# Exploring an antibody interface with a YlxP-like protein

A cysteine sits on an exposed strand of the YlxP-like protein from Bacillota, its backbone available for hydrogen bonding. Acidic residues, a helix and nearby loops complete the site. Here we compare a series of antibody Fv variants against that surface. All structures and binding effects are computed, and only experiments could confirm them.

Target sequence: MMVGVCFMTVMMYEPNSLKEKRHILKSIIERIKSRFNVSIAEVGQQDKWQIAEIGFSCVSNSRRHADEMINEVIKFIERDGRVDITQCEVEIS

Starting design: VH: QVQLVQSGAEVKKPGASVKVSCKASGYKFTSYRMNWVRQATGQGLEWMGWMWPSTGLKGYAQKFQGRVTMTRNTSISTAYMELSSLRSEDTAVYYCARAGVFENSPPPRGLDVWGQGTTVTVSS VL: QSVLTQPPSVSAAPGQKVTISCSGSSSNIGNRPVYWYQQLPGTAPKLLIYSNSNRPSGIPDRFSGSKSGTSATLGITGLQTGDEADYYCGTYLKDDTKYMVFGGGTKLTVL

In silico complex, binder last:
């Protein structure tokens, strides 16, 4: 059994309030939950307007499949023009 | 320490291709974007594109679309930039540079670590 | 042509102050952080200022950055002969946050 984990830091340049930030993140997180079999949440920097820390995880029977799932979620987030991934840490164990 | 070490100087004929390597050490290669920037003699900096080492996602400056390919081998922490159909105006020093200010969280995307540069000369 | 406009050169005597401007638009500087790079002769560029006004470790406080509207400014006080270099501003596009653009560069001569 393999567990894939990704921790990422994102910047958002458009929000001028925590409400605007949370709207963007809720939209992204809900869309990911509907498309991918992953557990995902904002895990840090909740009090910042333009910064978020996002964590997600998946379970798989192979390292390759876990890696592919993680990469597809990262690609999905990267295509969203409202966020900018500044750092990403991936671990498969 | 954190460093990027690039492959050696290359001399090429017009129409050939060049592939420059960039080996990272002292940090987690897959955690930060890699950028490629070139500089012709006596000229300014010209951004060529970015590559995300963990996924292989990439984006190129419009000028280089169709001629540039950015890849990596994560097992040896090495990024690559290949430029094809070389012309004399491609004569330049080519740099790899990491986007991220390491000492900060979140790391701003300044180019905080640069390779030493690889001189590519295109002449007949 | 550079997306960001810088003066081609500036000069001043040792000990003096100089400023280098970087002009952009709402499509870049107006909505994205500005970075400055120093390139000493024969070397790779070095990050000098990040996120408009912050200095990485090891950069002395006589280097400063600021941004107002669609323009950014690099300030250098207490000029030394070792500051003689090319200076570049850089930022990202509003509509493509990964697309980097540079100014044309400013050659600083210390006389």
């Amino acid at each position: 059994m393999m567990v894939g984990v990704c921790f990422m830091t994102v910047m958002m340049y458009e929000p001028n309030s925590l409400k605007e930030k949370r709207h963007i993140l809720k939209s992204i997180i809900e869309r990911i939950k509907s498309r991918f079999n992953v557990s995902i949440a904002e895990v840090g920097q909740q009090d910042k307007w333009q910064i978020a820390e996002i964590g997600f995880s998946c379970v798989s029977n192979s390292r390759r499949h876990a890696d592919e799932m993680i990469n597809e979620v990262i690609k999905f987030i990267e295509r969203d023009g409202r966020v900018d991934i500044t750092q990403c840490e991936v671990e498969i164990s | 320490q954190v460093q990027l070490v690039q492959s050696g100087a290359e001399v090429k004929k017009p129409g050939a291709s060049v592939k420059v390597s960039c080996k990272a050490s002292g940090y987690k290669f897959t955690s930060y974007r890699m950028n490629w920037v070139r500089q012709a003699t006596g000229q300014g900096l010209e951004w060529m594109g970015w590559m995300w080492p963990s996924t292989g996602l990439k984006g190129y400056a419009q000028k280089f679309q169709g001629r540039v390919t950015m890849t990596r081998n994560t097992s040896i922490s090495t990024a690559y930039m290949e430029l094809s159909s070389l012309r004399s105006e491609d004569t330049a020093v080519y740099y790899c540079a990491r986007a991220g200010v390491f000492e900060n969280s979140p790391p701003p995307r300044g180019l905080d670590v640069w390779g030493q540069g690889t001189t590519v000369t295109v002449s007949s | 042509q550079s997306v960001l406009t810088q003066p081609p050169s500036v000069s001043a005597a040792p000990g003096q102050k100089v400023t280098i401007s970087c002009s952009g638009s709402s499509s870049n500087i107006g909505n994205r952080p500005v970075y400055w790079y120093q390139q000493l002769p024969g070397t790779a560029p070095k990050l000098l200022i990040y996120s408009n006004s912050n200095r990485p470790s090891g950069i002395p406080d006589r280097f400063s950055g600021s941004k107002s509207g669609t323009s950014a400014t690099l300030g250098i006080t207490g000029l030394q002969t070792g500051d003689e270099a090319d200076y570049y501003c850089g930022t990202y596009l509003k509509d493509d946050t990964k697309y980097m653009v540079f100014g044309g560069g400013t050659k600083l001569t210390v006389l």

Numbering runs sequentially along each chain. Antibody residues carry a VH or VL prefix, and residues without one belong to the target.

## VH L57Q/S105Y and VL R32L

What happens when three loops change together? VH L57 rests against K75 and E78, VH S105 grazes Q45, and VL R32 touches Y13 while forming a salt bridge with E14.

The modelled interaction gets much weaker than the starting design's, and no reliable pose emerges. Lost helix packing or charge pairing could be responsible, but the effects cannot be separated.

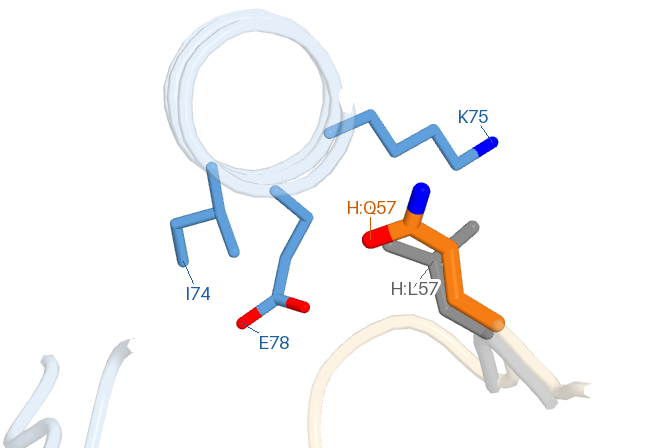
VH L57Q near I74, K75 and E78, with the old side chain gray, the new one orange and target residues blue. In every panel, a dashed line is a polar contact in that particular model; the discussion ignores those that don't recur across predictions.

## VH P108S/R109P and VL P56A

Does it matter where the prolines sit? In CDR-H3, VH R109 lies against D84 and T86 and pairs with the D84 charge. Neither VH P108 nor VL P56 touches the target consistently.

This mutant is predicted to improve binding and becomes the best design so far. VH P109 keeps only the T86 contact, and the other new residues make no lasting contact. A more suitable loop shape may outweigh the lost salt bridge, though no single replacement can take the credit.

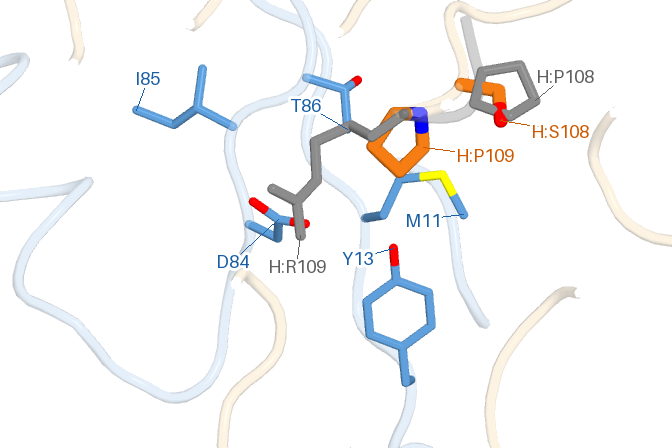
VH P108S/R109P beside M11, Y13, D84, I85 and T86.

## VH S31F/P106A/P107Q

How do the target's strands receive a different set of side chains? VH S31 hydrogen-bonds to the C88 backbone, and VH P106 touches I51. VH P107 meets T9 and Q87, with its backbone bonded to T86.

The combination is predicted to impair binding. VH F31 keeps the backbone bond and lies along Q87, C88 and E89, but VH A106 and VH Q107 only skim the surface. Losing the prolines' packing and rigidity is a plausible cause.

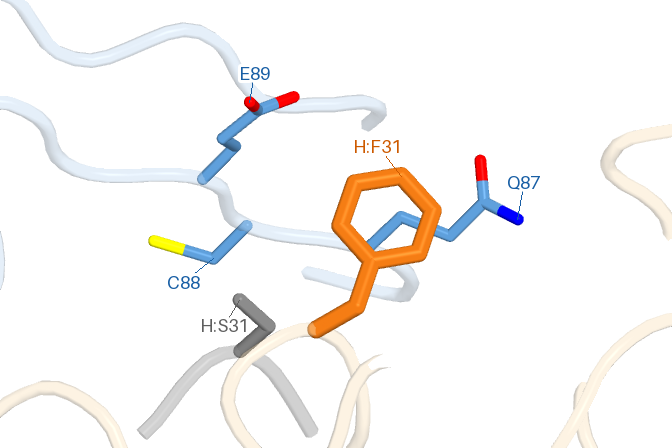
VH S31F beside Q87, C88 and E89.

## VH S31K/L57R/A99H

Does an acidic site welcome more basic residues? VH S31 bonds to C88, VH L57 now leans on E78, and VH A99 brushes T86.

Predicted binding is greatly impaired. There is no trustworthy pose to explain why, although the larger side chains may crowd the interface.

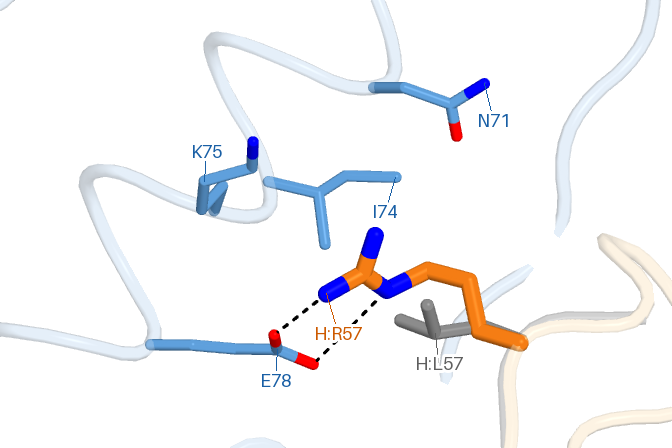
VH L57R near N71, I74, K75 and E78, with the previous binder overlaid on the new pose.

## VH S31V/R33G/T55E

What if strand and helix contacts change at once? VH S31 holds C88, while VH R33 pairs with D84 and bonds to the I85 backbone. VH T55 sits against N71, I74 and K75 on the helix.

The modelled interaction becomes far weaker, leaving the antibody's placement uncertain. Removing a positive charge and adding a negative one probably suits this acidic surface poorly.

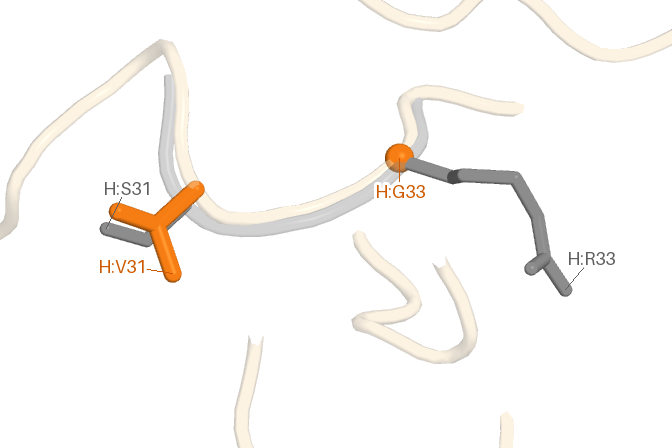
VH S31V/R33G, with the previous binder overlaid on the new pose.

## VH S31G/W50F/T55D

How do two smaller side chains and an aspartate fare? VH S31 bonds to C88, VH W50 lightly touches E78, and VH T55 rests on the helix.

This mutant is predicted to impair binding severely, and its contacts cannot be assigned with confidence. The added acid is again a suspect, but the other replacements may contribute.

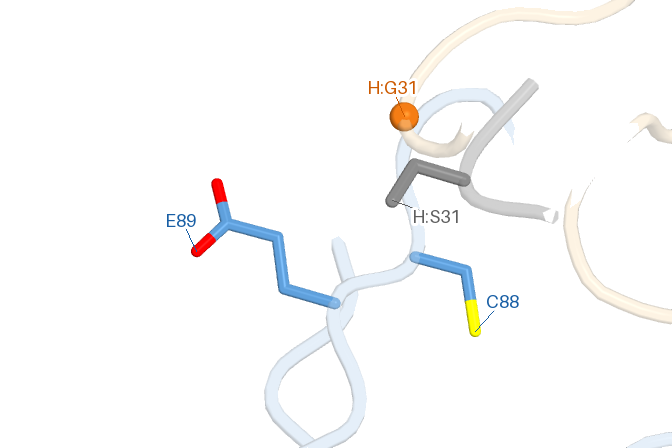
VH S31G beside C88 and E89.

## VH S31G/Y32F/R33K

What does modest trimming of CDR-H1 do? Next to the VH S31 bond with C88, VH Y32 packs against and hydrogen-bonds to Q87, and VH R33 engages D84 and I85.

Predicted binding is essentially unchanged, so these replacements are not kept. VH G31 retains the backbone bond, VH F32 keeps the Q87 packing without the hydrogen bond, and VH K33 pairs with E78. Gains and losses may cancel.

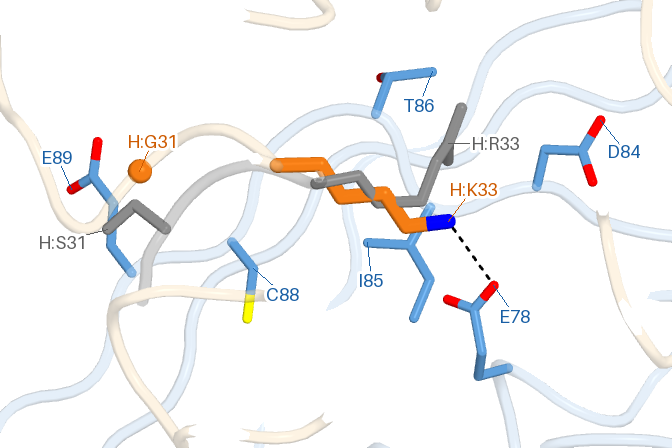
VH S31G/R33K with E78, D84, I85, T86, C88 and E89.

## VH T55L

Would leucine suit the helix, where VH T55 contacts N71, I74 and K75?

The modelled interaction gets weaker. VH L55 still reaches N71 and I74 but loses K75, suggesting that compact, polar threonine fits this partly polar patch better.

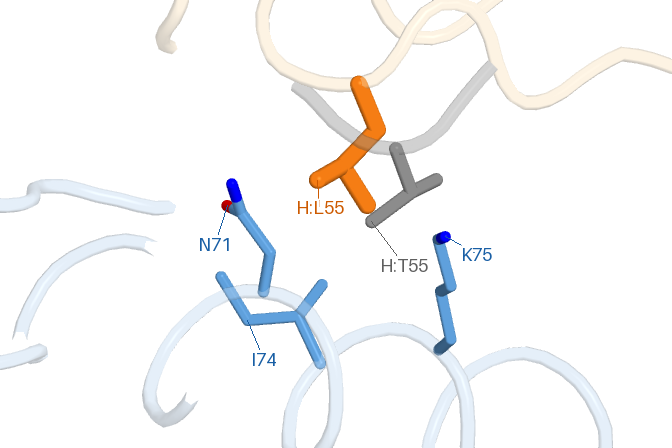
VH T55L against N71, I74 and K75.

## VH P109L

What does leucine do in place of VH P109, which touches only T86?

It is predicted to improve binding, giving a new best design so far. VH L109 covers both D84 and T86. Its longer side chain appears to recover the packing that arginine offered, without needing a charge.

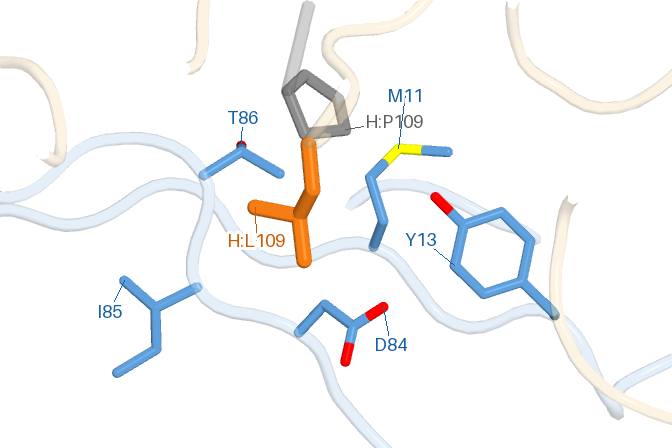
VH P109L beside M11, Y13, D84, I85 and T86.

## VH L109V

How does valine compare with VH L109, which spans D84 and T86?

The modelled interaction gets much weaker, so leucine stays. VH V109 reaches only T86. CDR-H3 picks up contacts with Q50 and I51, while VH S31 loses its backbone bond to C88 and VH Y32 its packing against Q87. The shorter, beta-branched side chain may shift the loop and disturb the wider interface.

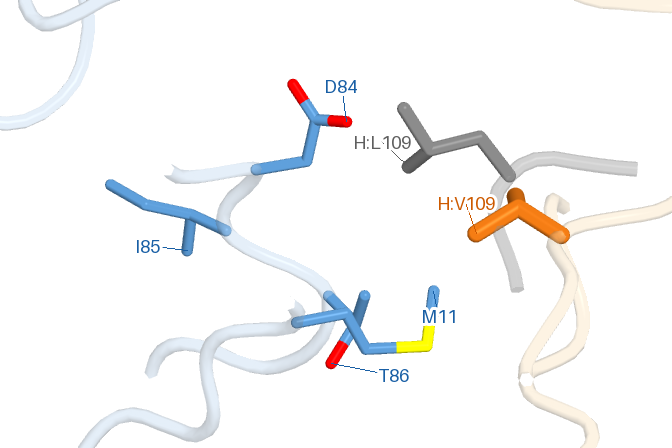
VH L109V beside M11, D84, I85 and T86.

## VH W52V/V101T and VL R32Y

What follows from removing an aromatic residue on one chain and adding one on the other? VH W52 covers I85 through C88 and hydrogen-bonds to E78. VH V101 grazes Q87, and VL R32 now pairs with D84.

The replacements are predicted to impair binding sharply, and no dependable pose results. Valine is unlikely to fill the space tryptophan leaves, although the lost salt bridge could also matter.

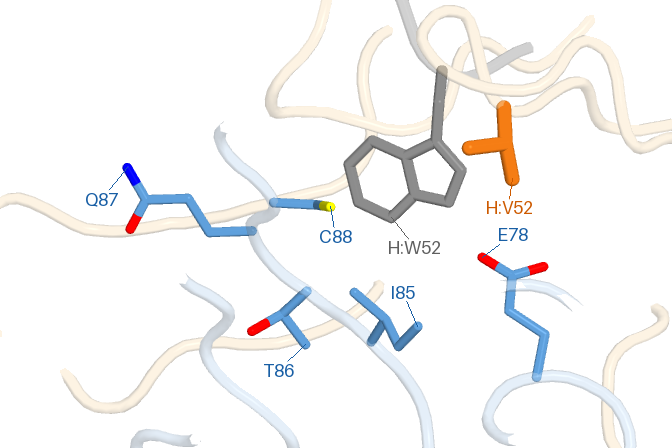
VH W52V with E78, I85, T86, Q87 and C88.

## VH S54I

VH S54 makes only glancing contact with C88 and V90, so what does a larger hydrophobic residue do there?

The modelled interaction stays about as strong, and serine is retained. VH I54 packs against I74 and V90, but other contacts reshuffle: VH R33 loses its bond to I85, and VL R32 trades D84 for Y13. These shifts may offset the added packing.

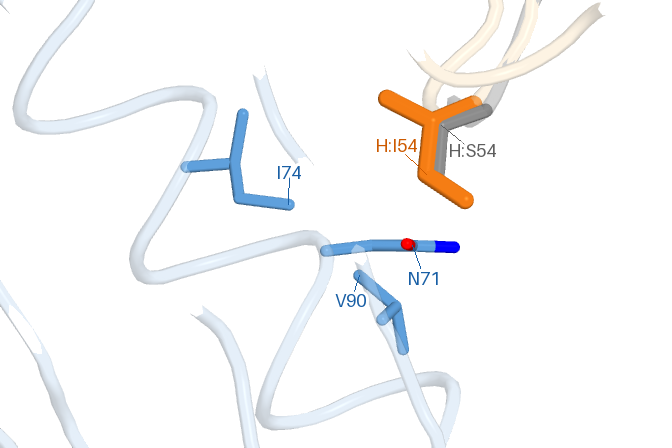
VH S54I near N71, I74 and V90, with the previous binder overlaid on the new pose.

## VH R33K

Does the kind of positive side chain matter? In the best design so far, VH R33 forms a salt bridge with E78 and bonds to the I85 backbone.

Lysine is predicted to improve binding and is carried forward. VH K33 keeps the salt bridge and drops the I85 bond, so the contacts do not explain the gain. The same replacement appeared in a neutral mutant earlier, where its companions or the different CDR-H3 may have masked a benefit.

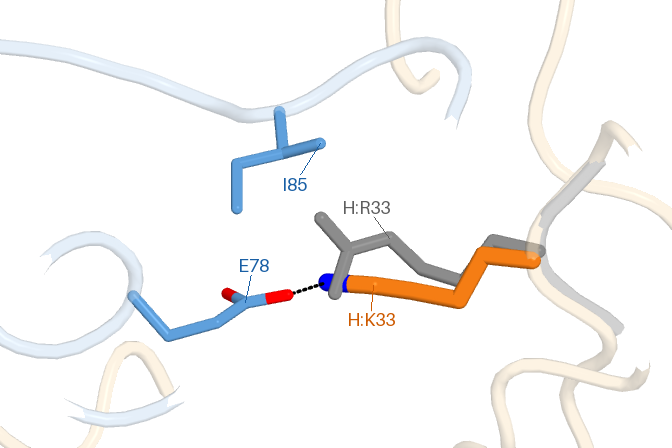
VH R33K beside E78 and I85.

## VH S31G

What does the VH S31 side chain contribute? This residue touches and hydrogen-bonds to E89, while its backbone pairs with that of C88.

Predicted binding holds roughly level, and serine stays. VH G31 loses E89 but preserves the C88 bond, suggesting that the backbone does most of the work here.

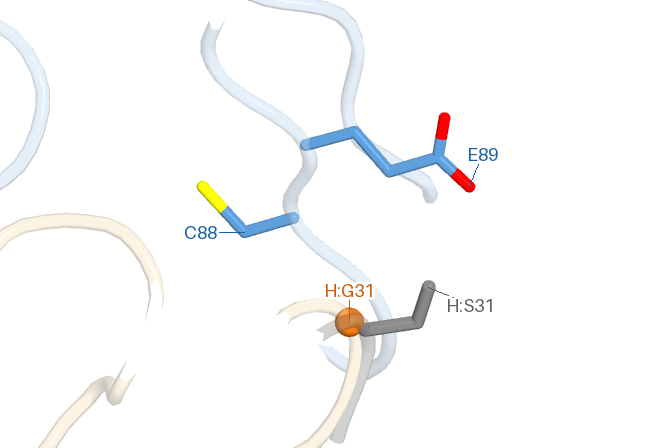
VH S31G next to C88 and E89.

## VL P33W

How does tryptophan behave where VL P33 rests against Y13?

The modelled interaction gets weaker, even though VL W33 reaches M11 and Q50 as well as Y13. Across the interface, VH K28 and VH S31 exchange their bonds to E89 for bonds to the target backbone, and VH W52 loses Q87. The bulky ring may nudge the antibody into a less favorable position.

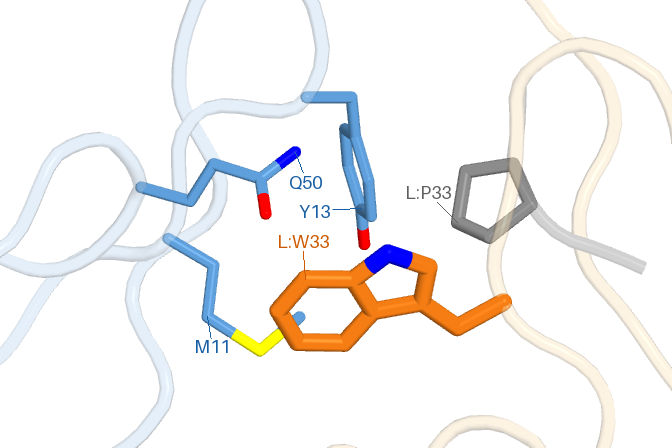
VL P33W with M11, Y13 and Q50.

## The best design and what the target wants

The best design overall carries VH R33K/P108S/R109L and VL P56A. It is predicted to bind far better than the starting design, with a confidently modelled interface.

Final design: VH: QVQLVQSGAEVKKPGASVKVSCKASGYKFTSYKMNWVRQATGQGLEWMGWMWPSTGLKGYAQKFQGRVTMTRNTSISTAYMELSSLRSEDTAVYYCARAGVFENSPPSLGLDVWGQGTTVTVSS VL: QSVLTQPPSVSAAPGQKVTISCSGSSSNIGNRPVYWYQQLPGTAPKLLIYSNSNRASGIPDRFSGSKSGTSATLGITGLQTGDEADYYCGTYLKDDTKYMVFGGGTKLTVL

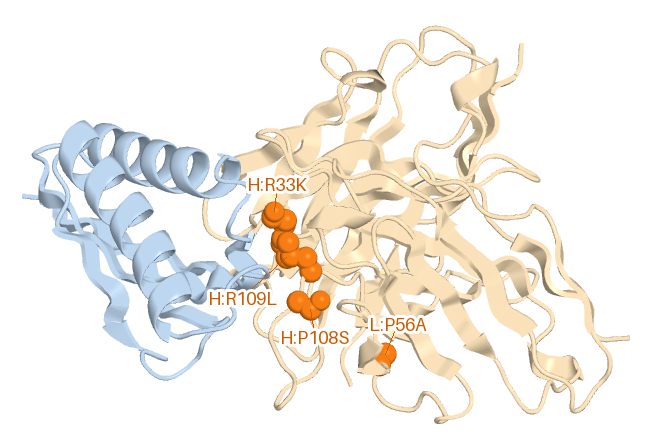
The final complex, with the target pale blue, the binder pale orange and side chains that differ from the start as orange spheres.

The predictions favor a binder that follows the strand from D84 to V90. That means a backbone hydrogen bond from VH position 31 to C88, which serine or glycine can supply, and aromatic packing from VH Y32 and VH W52. In CDR-H3, VH P107 covers T9, M11, I51 and T86, while leucine is preferred over proline or valine at VH position 109.

Around this core, the favored design places positive charges opposite particular acids: VH K28 at E89, VH K33 at E78, VL R32 and VL K98 at D84, and VL K94 at E14. Of these choices, only lysine at VH position 33 is tested alone.

The predictions argue against valine at VH position 109, leucine at VH position 55 and tryptophan at VL position 33. Combined replacements also caution, less conclusively, against acids at VH position 55 and against giving up VH W52, VH L57, VH P106 or VH P107. Extra local packing seems to offer little when it disturbs contacts elsewhere.